Interviewer: A methionine on a helix lined with acidic residues marks this site on our target, a nucleotidyltransferase domain-containing protein from a Planctomycetota bacterium.

The target sequence is: MKTRNANLSSRTPDSCVVELREMLQEVLGDDFVRLYHYGSRVEGGADPESDYDVLCVTRRPLSRRQKDEIMDRRMDIELSHAVLFDLHFRHGGQTNSASLLYSPFMDHVISEGIVV

The starting minibinder, 71 residues long, is: VRLSPEQKRMIKRGSRFSERNNRYAYRYWRRLLRKLLGLGPPDDDDEDFDFGADVDDEIAESIAQLRALIA

A model of the two together, with the target as the first chain:
Amino acid sequence: MKTRNANLSSRTPDSCVVELREMLQEVLGDDFVRLYHYGSRVEGGADPESDYDVLCVTRRPLSRRQKDEIMDRRMDIELSHAVLFDLHFRHGGQTNSASLLYSPFMDHVISEGIVV
Amino acid sequence: VRLSPEQKRMIKRGSRFSERNNRYAYRYWRRLLRKLLGLGPPDDDDEDFDFGADVDDEIAESIAQLRALIA
Repeated sequence: MKTRNANLSSRTPDSCVVELREMLQEVLGDDFVRLYHYGSRVEGGADPESDYDVLCVTRRPLSRRQKDEIMDRRMDIELSHAVLFDLHFRHGGQTNSASLLYSPFMDHVISEGIVV
Repeated sequence: VRLSPEQKRMIKRGSRFSERNNRYAYRYWRRLLRKLLGLGPPDDDDEDFDFGADVDDEIAESIAQLRALIA
């Protein structure tokens, strides 16, 4: 019989990622498009202490004020849940422009990640 | 790890000052935060954490306060 380490690997079922998405929606308003969660925690094999890989798609590039507020509130969530986010941003011009090619990174995130 | 509201405010203030004023201090500050949260050893190159030159007194104090929480 195999013991389960679910207690230490206790995947909070995305509560911290849900809180992150809610915060991003509040700060970005209409500029928020989507939050992807990807990487080892989604694809399997993650250490319980692995960072959360997240990518936020926005309509426009972030303003300085938005960046500052997001960094601050991200830290509130990180401290509250004892996790770290590896948070990236891409704006709609980068993902929708016919003149810009998808990077292998974006292709991976879209195909292997989950929408939060 | 449990943090008081005052400790959380201090940590956030230090993070903001470091990020805005000295990227080396900010990187070091994030590594301390990782230790505080009990997240596994850093994967970094083996290096003594050295401030960039010319660190503001407030940044230095916030780092010292975070180190005290870890100890």

How do they meet?

Designer: The binder's first helix lies against that methionine, Met75, and its neighbours Met71, Asp72 and Asp76. Its second helix and the following loop cover target Leu84 and reach Glu49 and Asp51. All structures and binding outcomes here are computational estimates, and none has been measured.

Interviewer: The first step changes binder leucine 3 to isoleucine, lysine 12 to arginine and leucine 37 to glutamate. What happens?

Designer: Leu3 grazes target Leu79, Lys12 forms salt bridges with Asp72 and Asp76, and Leu37 rests against Leu79, Ala82 and Leu84. The predicted effect is negative, with no reliable pose. A charge on that hydrophobic patch may be costly, though the mutations cannot be separated.

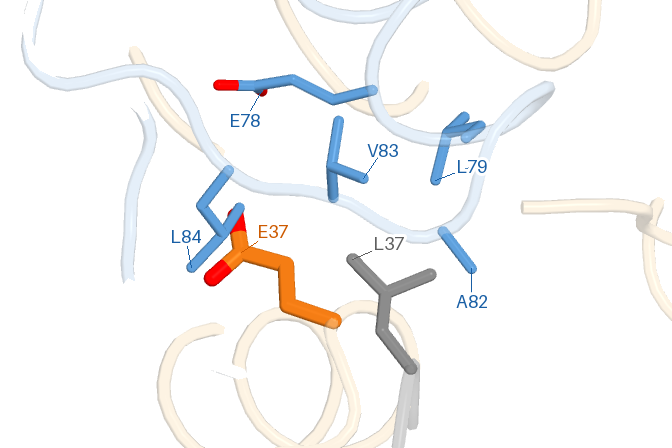
Leucine 37 to glutamate near target Leu79, Ala82 and Leu84, with the old side chain gray, the new one orange and target residues blue. These views use one predicted model apiece and draw its polar contacts as dashes; some don't hold up in repeat predictions, and the text doesn't count them.

Interviewer: What about tyrosine 26 to threonine, in the second helix?

Designer: Tyr26 only brushes target Arg74. Predicted binding is about the same, so the start remains our working design. Threonine makes no lasting contact, binder Arg30 trades target Glu78 for Asp51, and binder Trp29 leaves Met75. The tyrosine ring seems dispensable here.

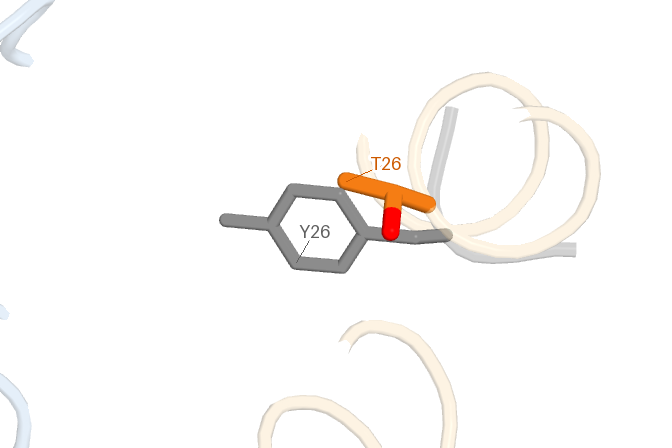
Tyrosine 26 to threonine, with no target residue close enough to draw.

Interviewer: And proline 42 to lysine, in the loop after that helix?

Designer: Pro42 has no stable contact with the target. This mutation is predicted to strengthen binding and joins the working design. Lysine forms salt bridges with target Asp51 and Asp86, so its long, positive side chain probably helps by reaching acids that proline cannot.

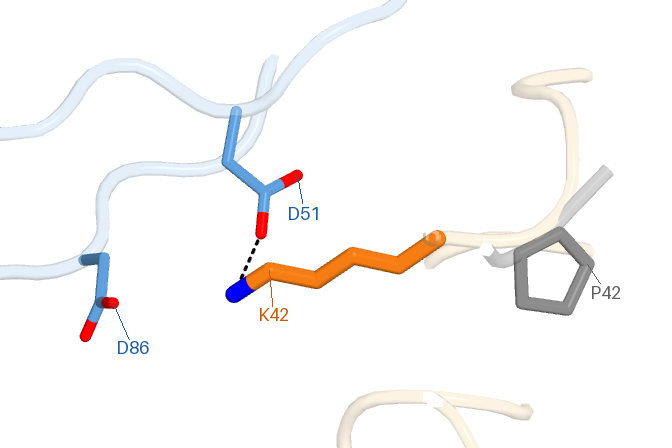
Proline 42 to lysine, with target Asp51 and Asp86.

Interviewer: Next come isoleucine 11 to leucine, lysine 12 to phenylalanine and glutamate 19 to aspartate, all in the first helix.

Designer: Ile11 skims target Met75, Lys12 lies against Asp72 and Met75 while pairing with Asp76, and Glu19 touches Met71. The predicted effect is strongly negative, and the binder cannot be placed with confidence. An aromatic ring may suit those aspartates poorly, but the shorter side chain at 19 could also contribute.

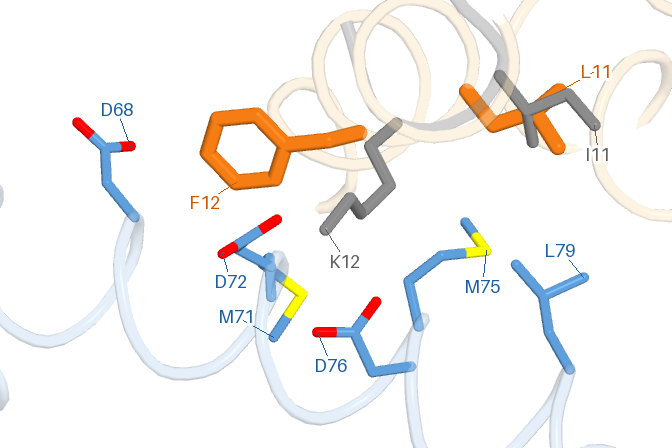
Lysine 12 to phenylalanine and isoleucine 11 to leucine, near target Asp72, Met75 and Asp76.

Interviewer: How does glycine 40 to proline fare?

Designer: This loop glycine makes a backbone hydrogen bond to target Glu49. The predicted effect is neutral, and glycine stays. Proline leans on Glu49 instead, while binder Ser15 loses Met75 and binder Leu39 loses Glu49. The new packing may roughly offset the losses.

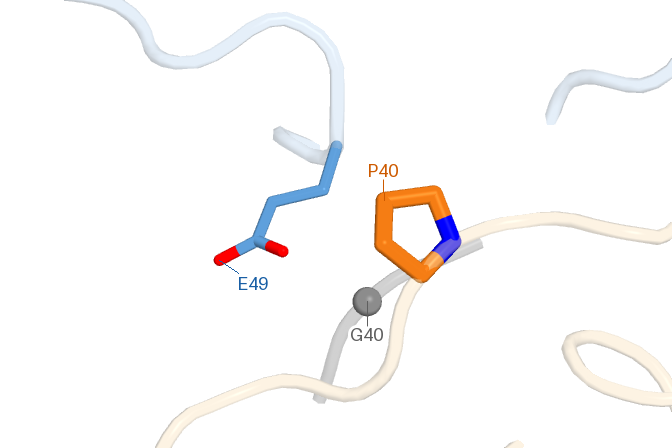
Glycine 40 to proline, beside target Glu49.

Interviewer: What follows from arginine 30 to aspartate, in the second helix?

Designer: Arg30 sits near the like charge of target Arg74, but pairs with Glu78 and hydrogen-bonds to the Phe85 backbone. The swap is predicted to weaken binding. No dependable pose emerges; aspartate presumably gives up both bonds and may repel Glu78.

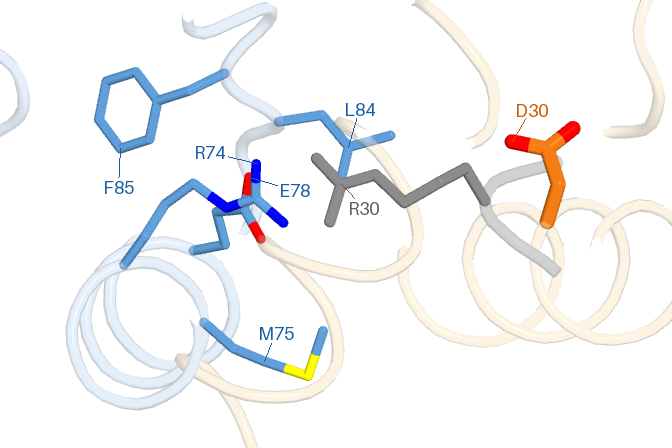
Arginine 30 to aspartate, near target Arg74, Glu78 and Phe85.

Interviewer: And leucine 3 to aspartate, in the opening loop?

Designer: In the working design, Leu3 nestles against target Leu79. The predicted effect is large and negative, leaving the pose uncertain. A carboxylate prefers water to a leucine surface, which suggests that this outlying hydrophobic contact matters.

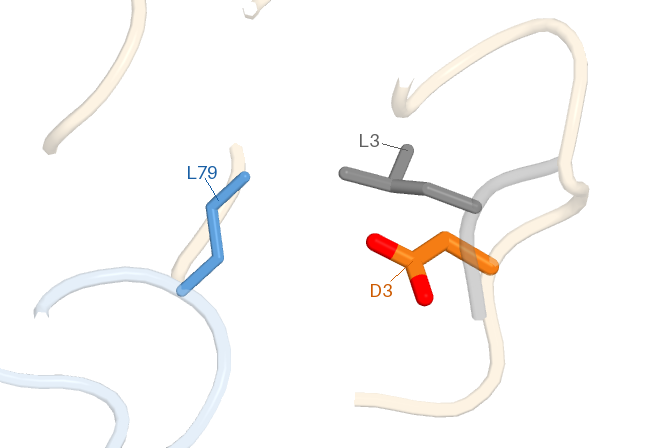
Leucine 3 to aspartate, beside target Leu79.

Interviewer: Now take serine 15 to aspartate, arginine 16 to tyrosine and tyrosine 26 to glutamate.

Designer: Ser15 touches target Met75, Arg16 meets Asp68 and pairs with Asp72, and Tyr26 now contacts Met71 and hydrogen-bonds to Arg74. Together they are predicted to weaken binding greatly. No trustworthy complex appears, perhaps because adding acids and removing a positive charge makes the binder repel the acidic helix.

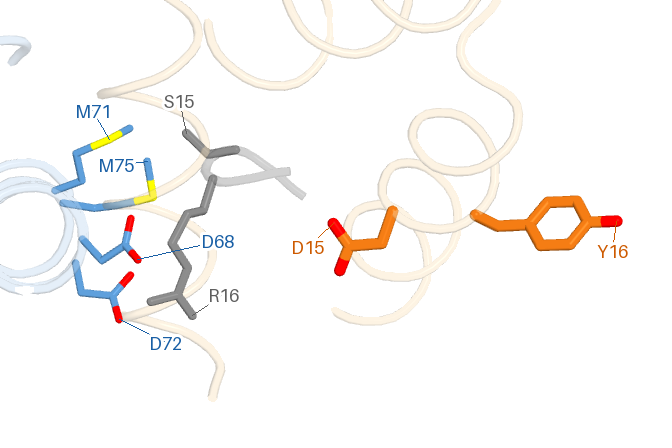
Arginine 16 to tyrosine and serine 15 to aspartate, near target Asp68, Asp72 and Met75.

Interviewer: What about lysine 12 to glutamate, arginine 16 to methionine and tyrosine 26 to valine?

Designer: Lys12 and Arg16 pair with target Asp76 and Asp72 respectively, and Tyr26 meets Met71 and Arg74. The predicted effect is sharply negative, with the new contacts unresolved. Losing both salt bridges while facing aspartates with a glutamate is a plausible cause.

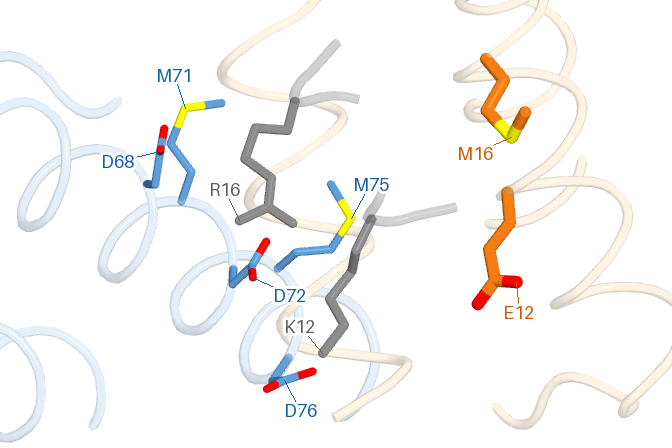
Lysine 12 to glutamate and arginine 16 to methionine, near target Asp68, Asp72 and Asp76.

Interviewer: And glycine 38 to alanine?

Designer: Gly38, just past the second helix, has only glancing contact with target Glu49. Alanine is predicted to weaken binding and gives no clear pose. The contacts do not explain this; the turn may need a backbone shape that glycine adopts more easily.

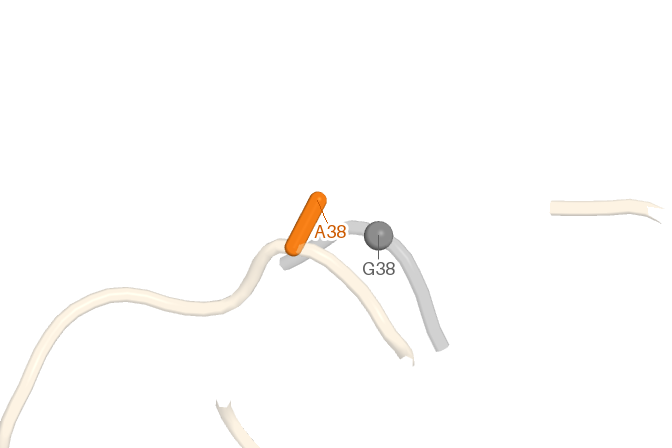
Glycine 38 to alanine, with no target residue near enough to show.

Interviewer: Another step combines lysine 12 to arginine, leucine 37 to asparagine and lysine 42 to isoleucine.

Designer: Lys12 pairs with target Asp76, Leu37 covers Leu79, Ala82 and Leu84, and Lys42 bridges Asp51 and Asp86. A strongly negative effect is predicted, without a credible placement. Polar asparagine probably suits the hydrophobic patch badly, and isoleucine cannot form salt bridges, but each mutation's share is unknown.

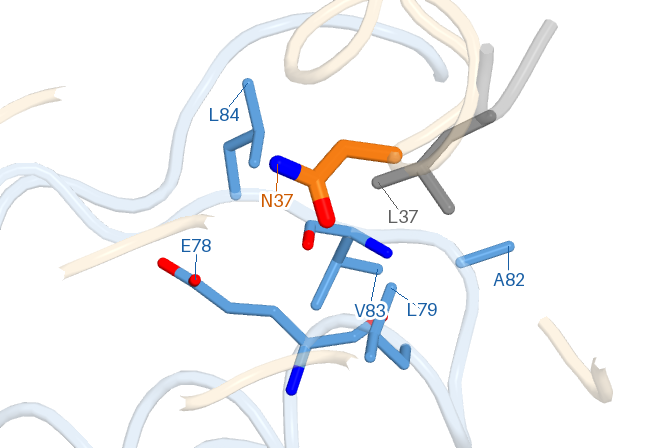
Leucine 37 to asparagine, near target Leu79, Ala82 and Leu84.

Interviewer: What does glutamate 19 to arginine do?

Designer: Glu19 lies against target Met71. The reversal is predicted to weaken binding, and the pose is unreliable. Target Arg64 and Lys67 are nearby and may repel arginine, so positive charge need not help everywhere along this helix.

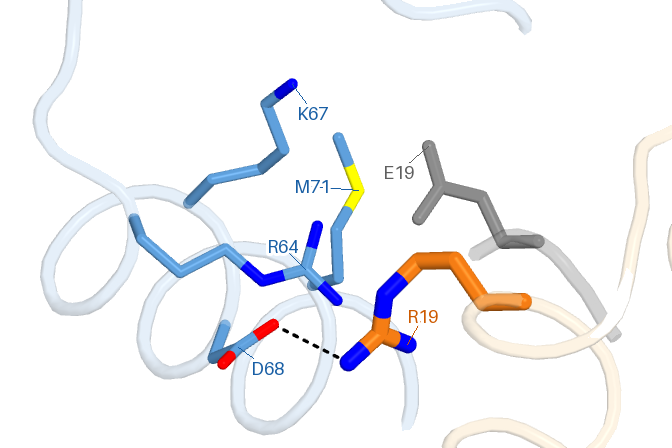
Glutamate 19 to arginine, near target Arg64, Lys67, Asp68 and Met71.

Interviewer: And tryptophan 29 to phenylalanine, in the second helix?

Designer: Trp29 holds no steady target contact in the working design. Here the predicted effect is positive, and the mutation is kept. Phenylalanine lightly touches target Met75, binder Arg20 gains packing against Arg64, and binder Ser15 loses Met75. The smaller ring may let the helices settle better, though these contacts explain little.

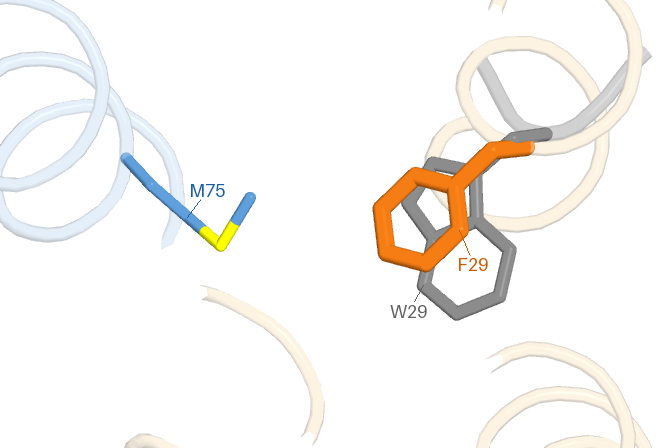
Tryptophan 29 to phenylalanine, beside target Met75.

Interviewer: Next are leucine 3 to phenylalanine, arginine 16 to lysine and arginine 30 to tyrosine.

Designer: Leu3 touches target Leu79, Arg16 engages Asp68 and Asp72, and Arg30 bonds to Glu78 and the Phe85 backbone. This set is predicted to weaken binding severely, with no convincing pose. Tyrosine cannot replace the Glu78 salt bridge, which is one possible cause among several.

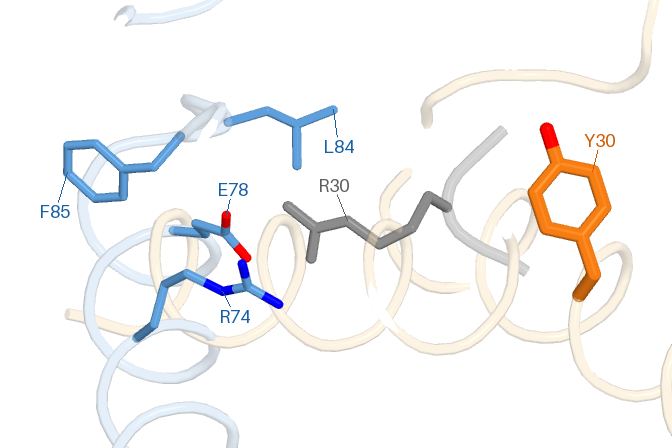
Arginine 30 to tyrosine, near target Arg74, Glu78 and Phe85.

Interviewer: What about isoleucine 11 to leucine, lysine 12 to glutamine and serine 15 to glutamine?

Designer: Ile11 rests on target Met75, Lys12 touches Asp72 and pairs with Asp76, and Ser15 scarcely reaches Met71 and Met75. The combination is predicted to strengthen binding, and all three enter the working design.

Each new side chain contacts target Met75. Gln12 hydrogen-bonds to Asp76 and the Asp72 backbone, and Gln15 to the Met71 backbone. Binder Lys8 picks up a salt bridge with Asp76, while binder Tyr26 loses Met71. Glutamine seems to suit this mixed surface by packing and hydrogen-bonding at once, although no single mutation can take the credit.

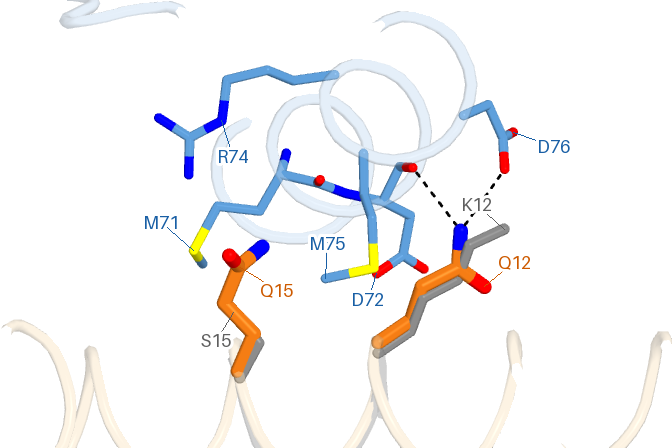
Lysine 12 to glutamine and serine 15 to glutamine, with target Met71, Asp72, Met75 and Asp76.

Interviewer: How does glutamate 19 to aspartate fare alone?

Designer: Glu19 still sits against target Met71. The predicted effect is negative. Aspartate keeps both that contact and the charge, so the contacts offer no clear explanation, though reach may matter.

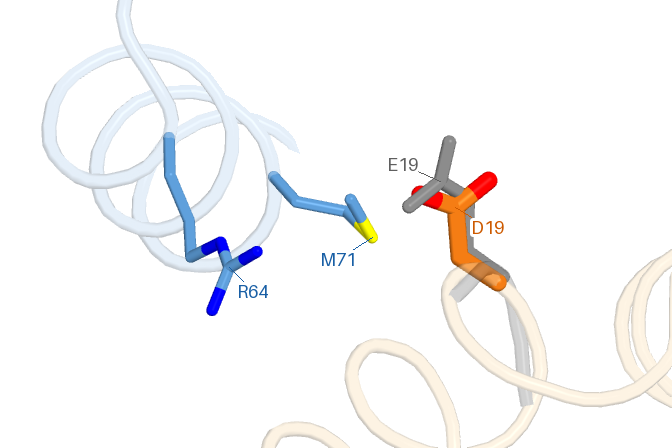
Glutamate 19 to aspartate, near target Arg64 and Met71.

Interviewer: Now consider leucine 3 to methionine, arginine 34 to lysine and glycine 38 to alanine.

Designer: Leu3 meets target Leu79, Arg34 pairs with Asp51 and lies on Leu84, and Gly38 grazes Glu49. These are predicted to weaken binding greatly, leaving no firm pose. Alanine 38 is unfavorable alone in an earlier step, so it may be part of the cause.

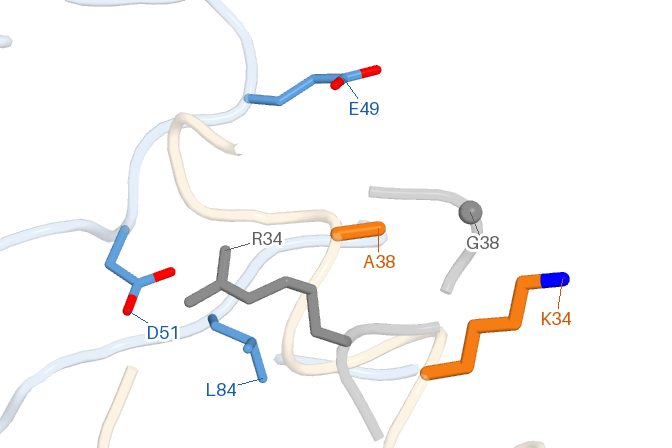
Arginine 34 to lysine and glycine 38 to alanine, near target Glu49, Asp51 and Leu84.

Interviewer: And arginine 16 to histidine?

Designer: Arg16 stretches across target Asp68, Met71 and Asp72, forming a salt bridge with the last. The predicted effect is negative. Histidine keeps the packing and hydrogen-bonds to Asp72 and the Asp68 backbone. Binder Arg34 gains a bond to the Glu49 backbone and binder Lys42 regains Asp51, but binder Gln15 loses its Met71 bond. The gains apparently cannot make up for that bond and arginine's charge.

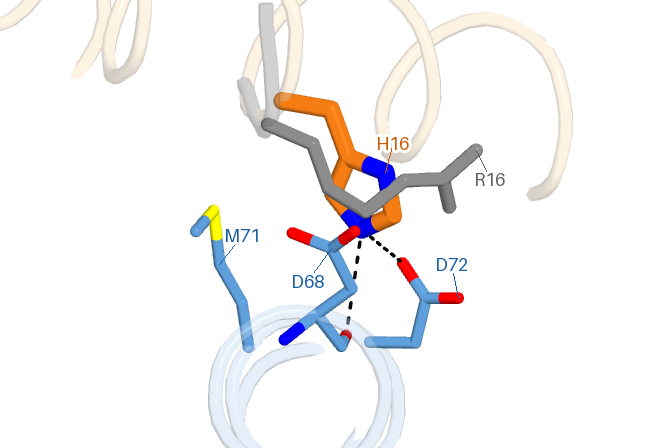
Arginine 16 to histidine, with target Asp68, Met71 and Asp72.

Interviewer: What about arginine 16 to alanine, leucine 33 to lysine and leucine 39 to serine?

Designer: Arg16 pairs with target Asp72, Leu33 contacts Leu84, and Leu39 covers Glu49, Val83 and Leu84. The predicted effect is very negative, and the binder's position is unresolved. Removing a salt bridge and hydrophobic cover together is the likely reason.

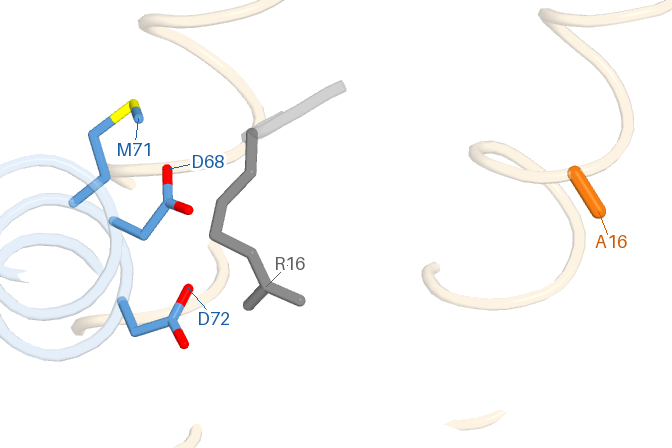
Arginine 16 to alanine, near target Asp68, Met71 and Asp72.

Interviewer: Which design comes out best overall?

Designer: It is this working design: VRLSPEQKRMLQRGQRFSERNNRYAYRYFRRLLRKLLGLGPKDDDDEDFDFGADVDDEIAESIAQLRALIA

It carries isoleucine 11 to leucine, lysine 12 to glutamine, serine 15 to glutamine, tryptophan 29 to phenylalanine and proline 42 to lysine. Its predicted binding is far stronger than the start's, with a confidently modelled interface.

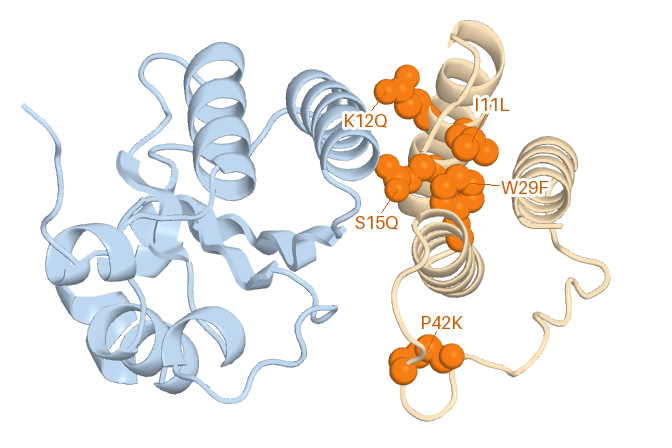
The whole final complex, with the target pale blue, the binder pale orange and side chains that differ from the start as orange spheres.

Interviewer: So what does this target want from a binder?

Designer: Around target Met75, the predictions favor binder Leu11, Gln12 and Gln15 as a set, plus Phe29. They favor leucines at binder positions 3, 33, 37 and 39 over target Leu79 and Leu84. Binder Lys8, Arg16, Arg20, Arg30 and Arg34 supply positive partners for target Asp76, Asp72, Asp68, Glu78 and Asp51 respectively. Binder Lys42 is favored too, although its salt bridges do not persist in the final model.

On the binder, the predictions also favor keeping Glu19 and Gly38, and avoiding aspartate at 3 or 30 and histidine at 16. Less certainly, since those mutations come in groups, they argue against polar replacements for the leucines covering target Leu84 and against acids at binder positions 12 and 15.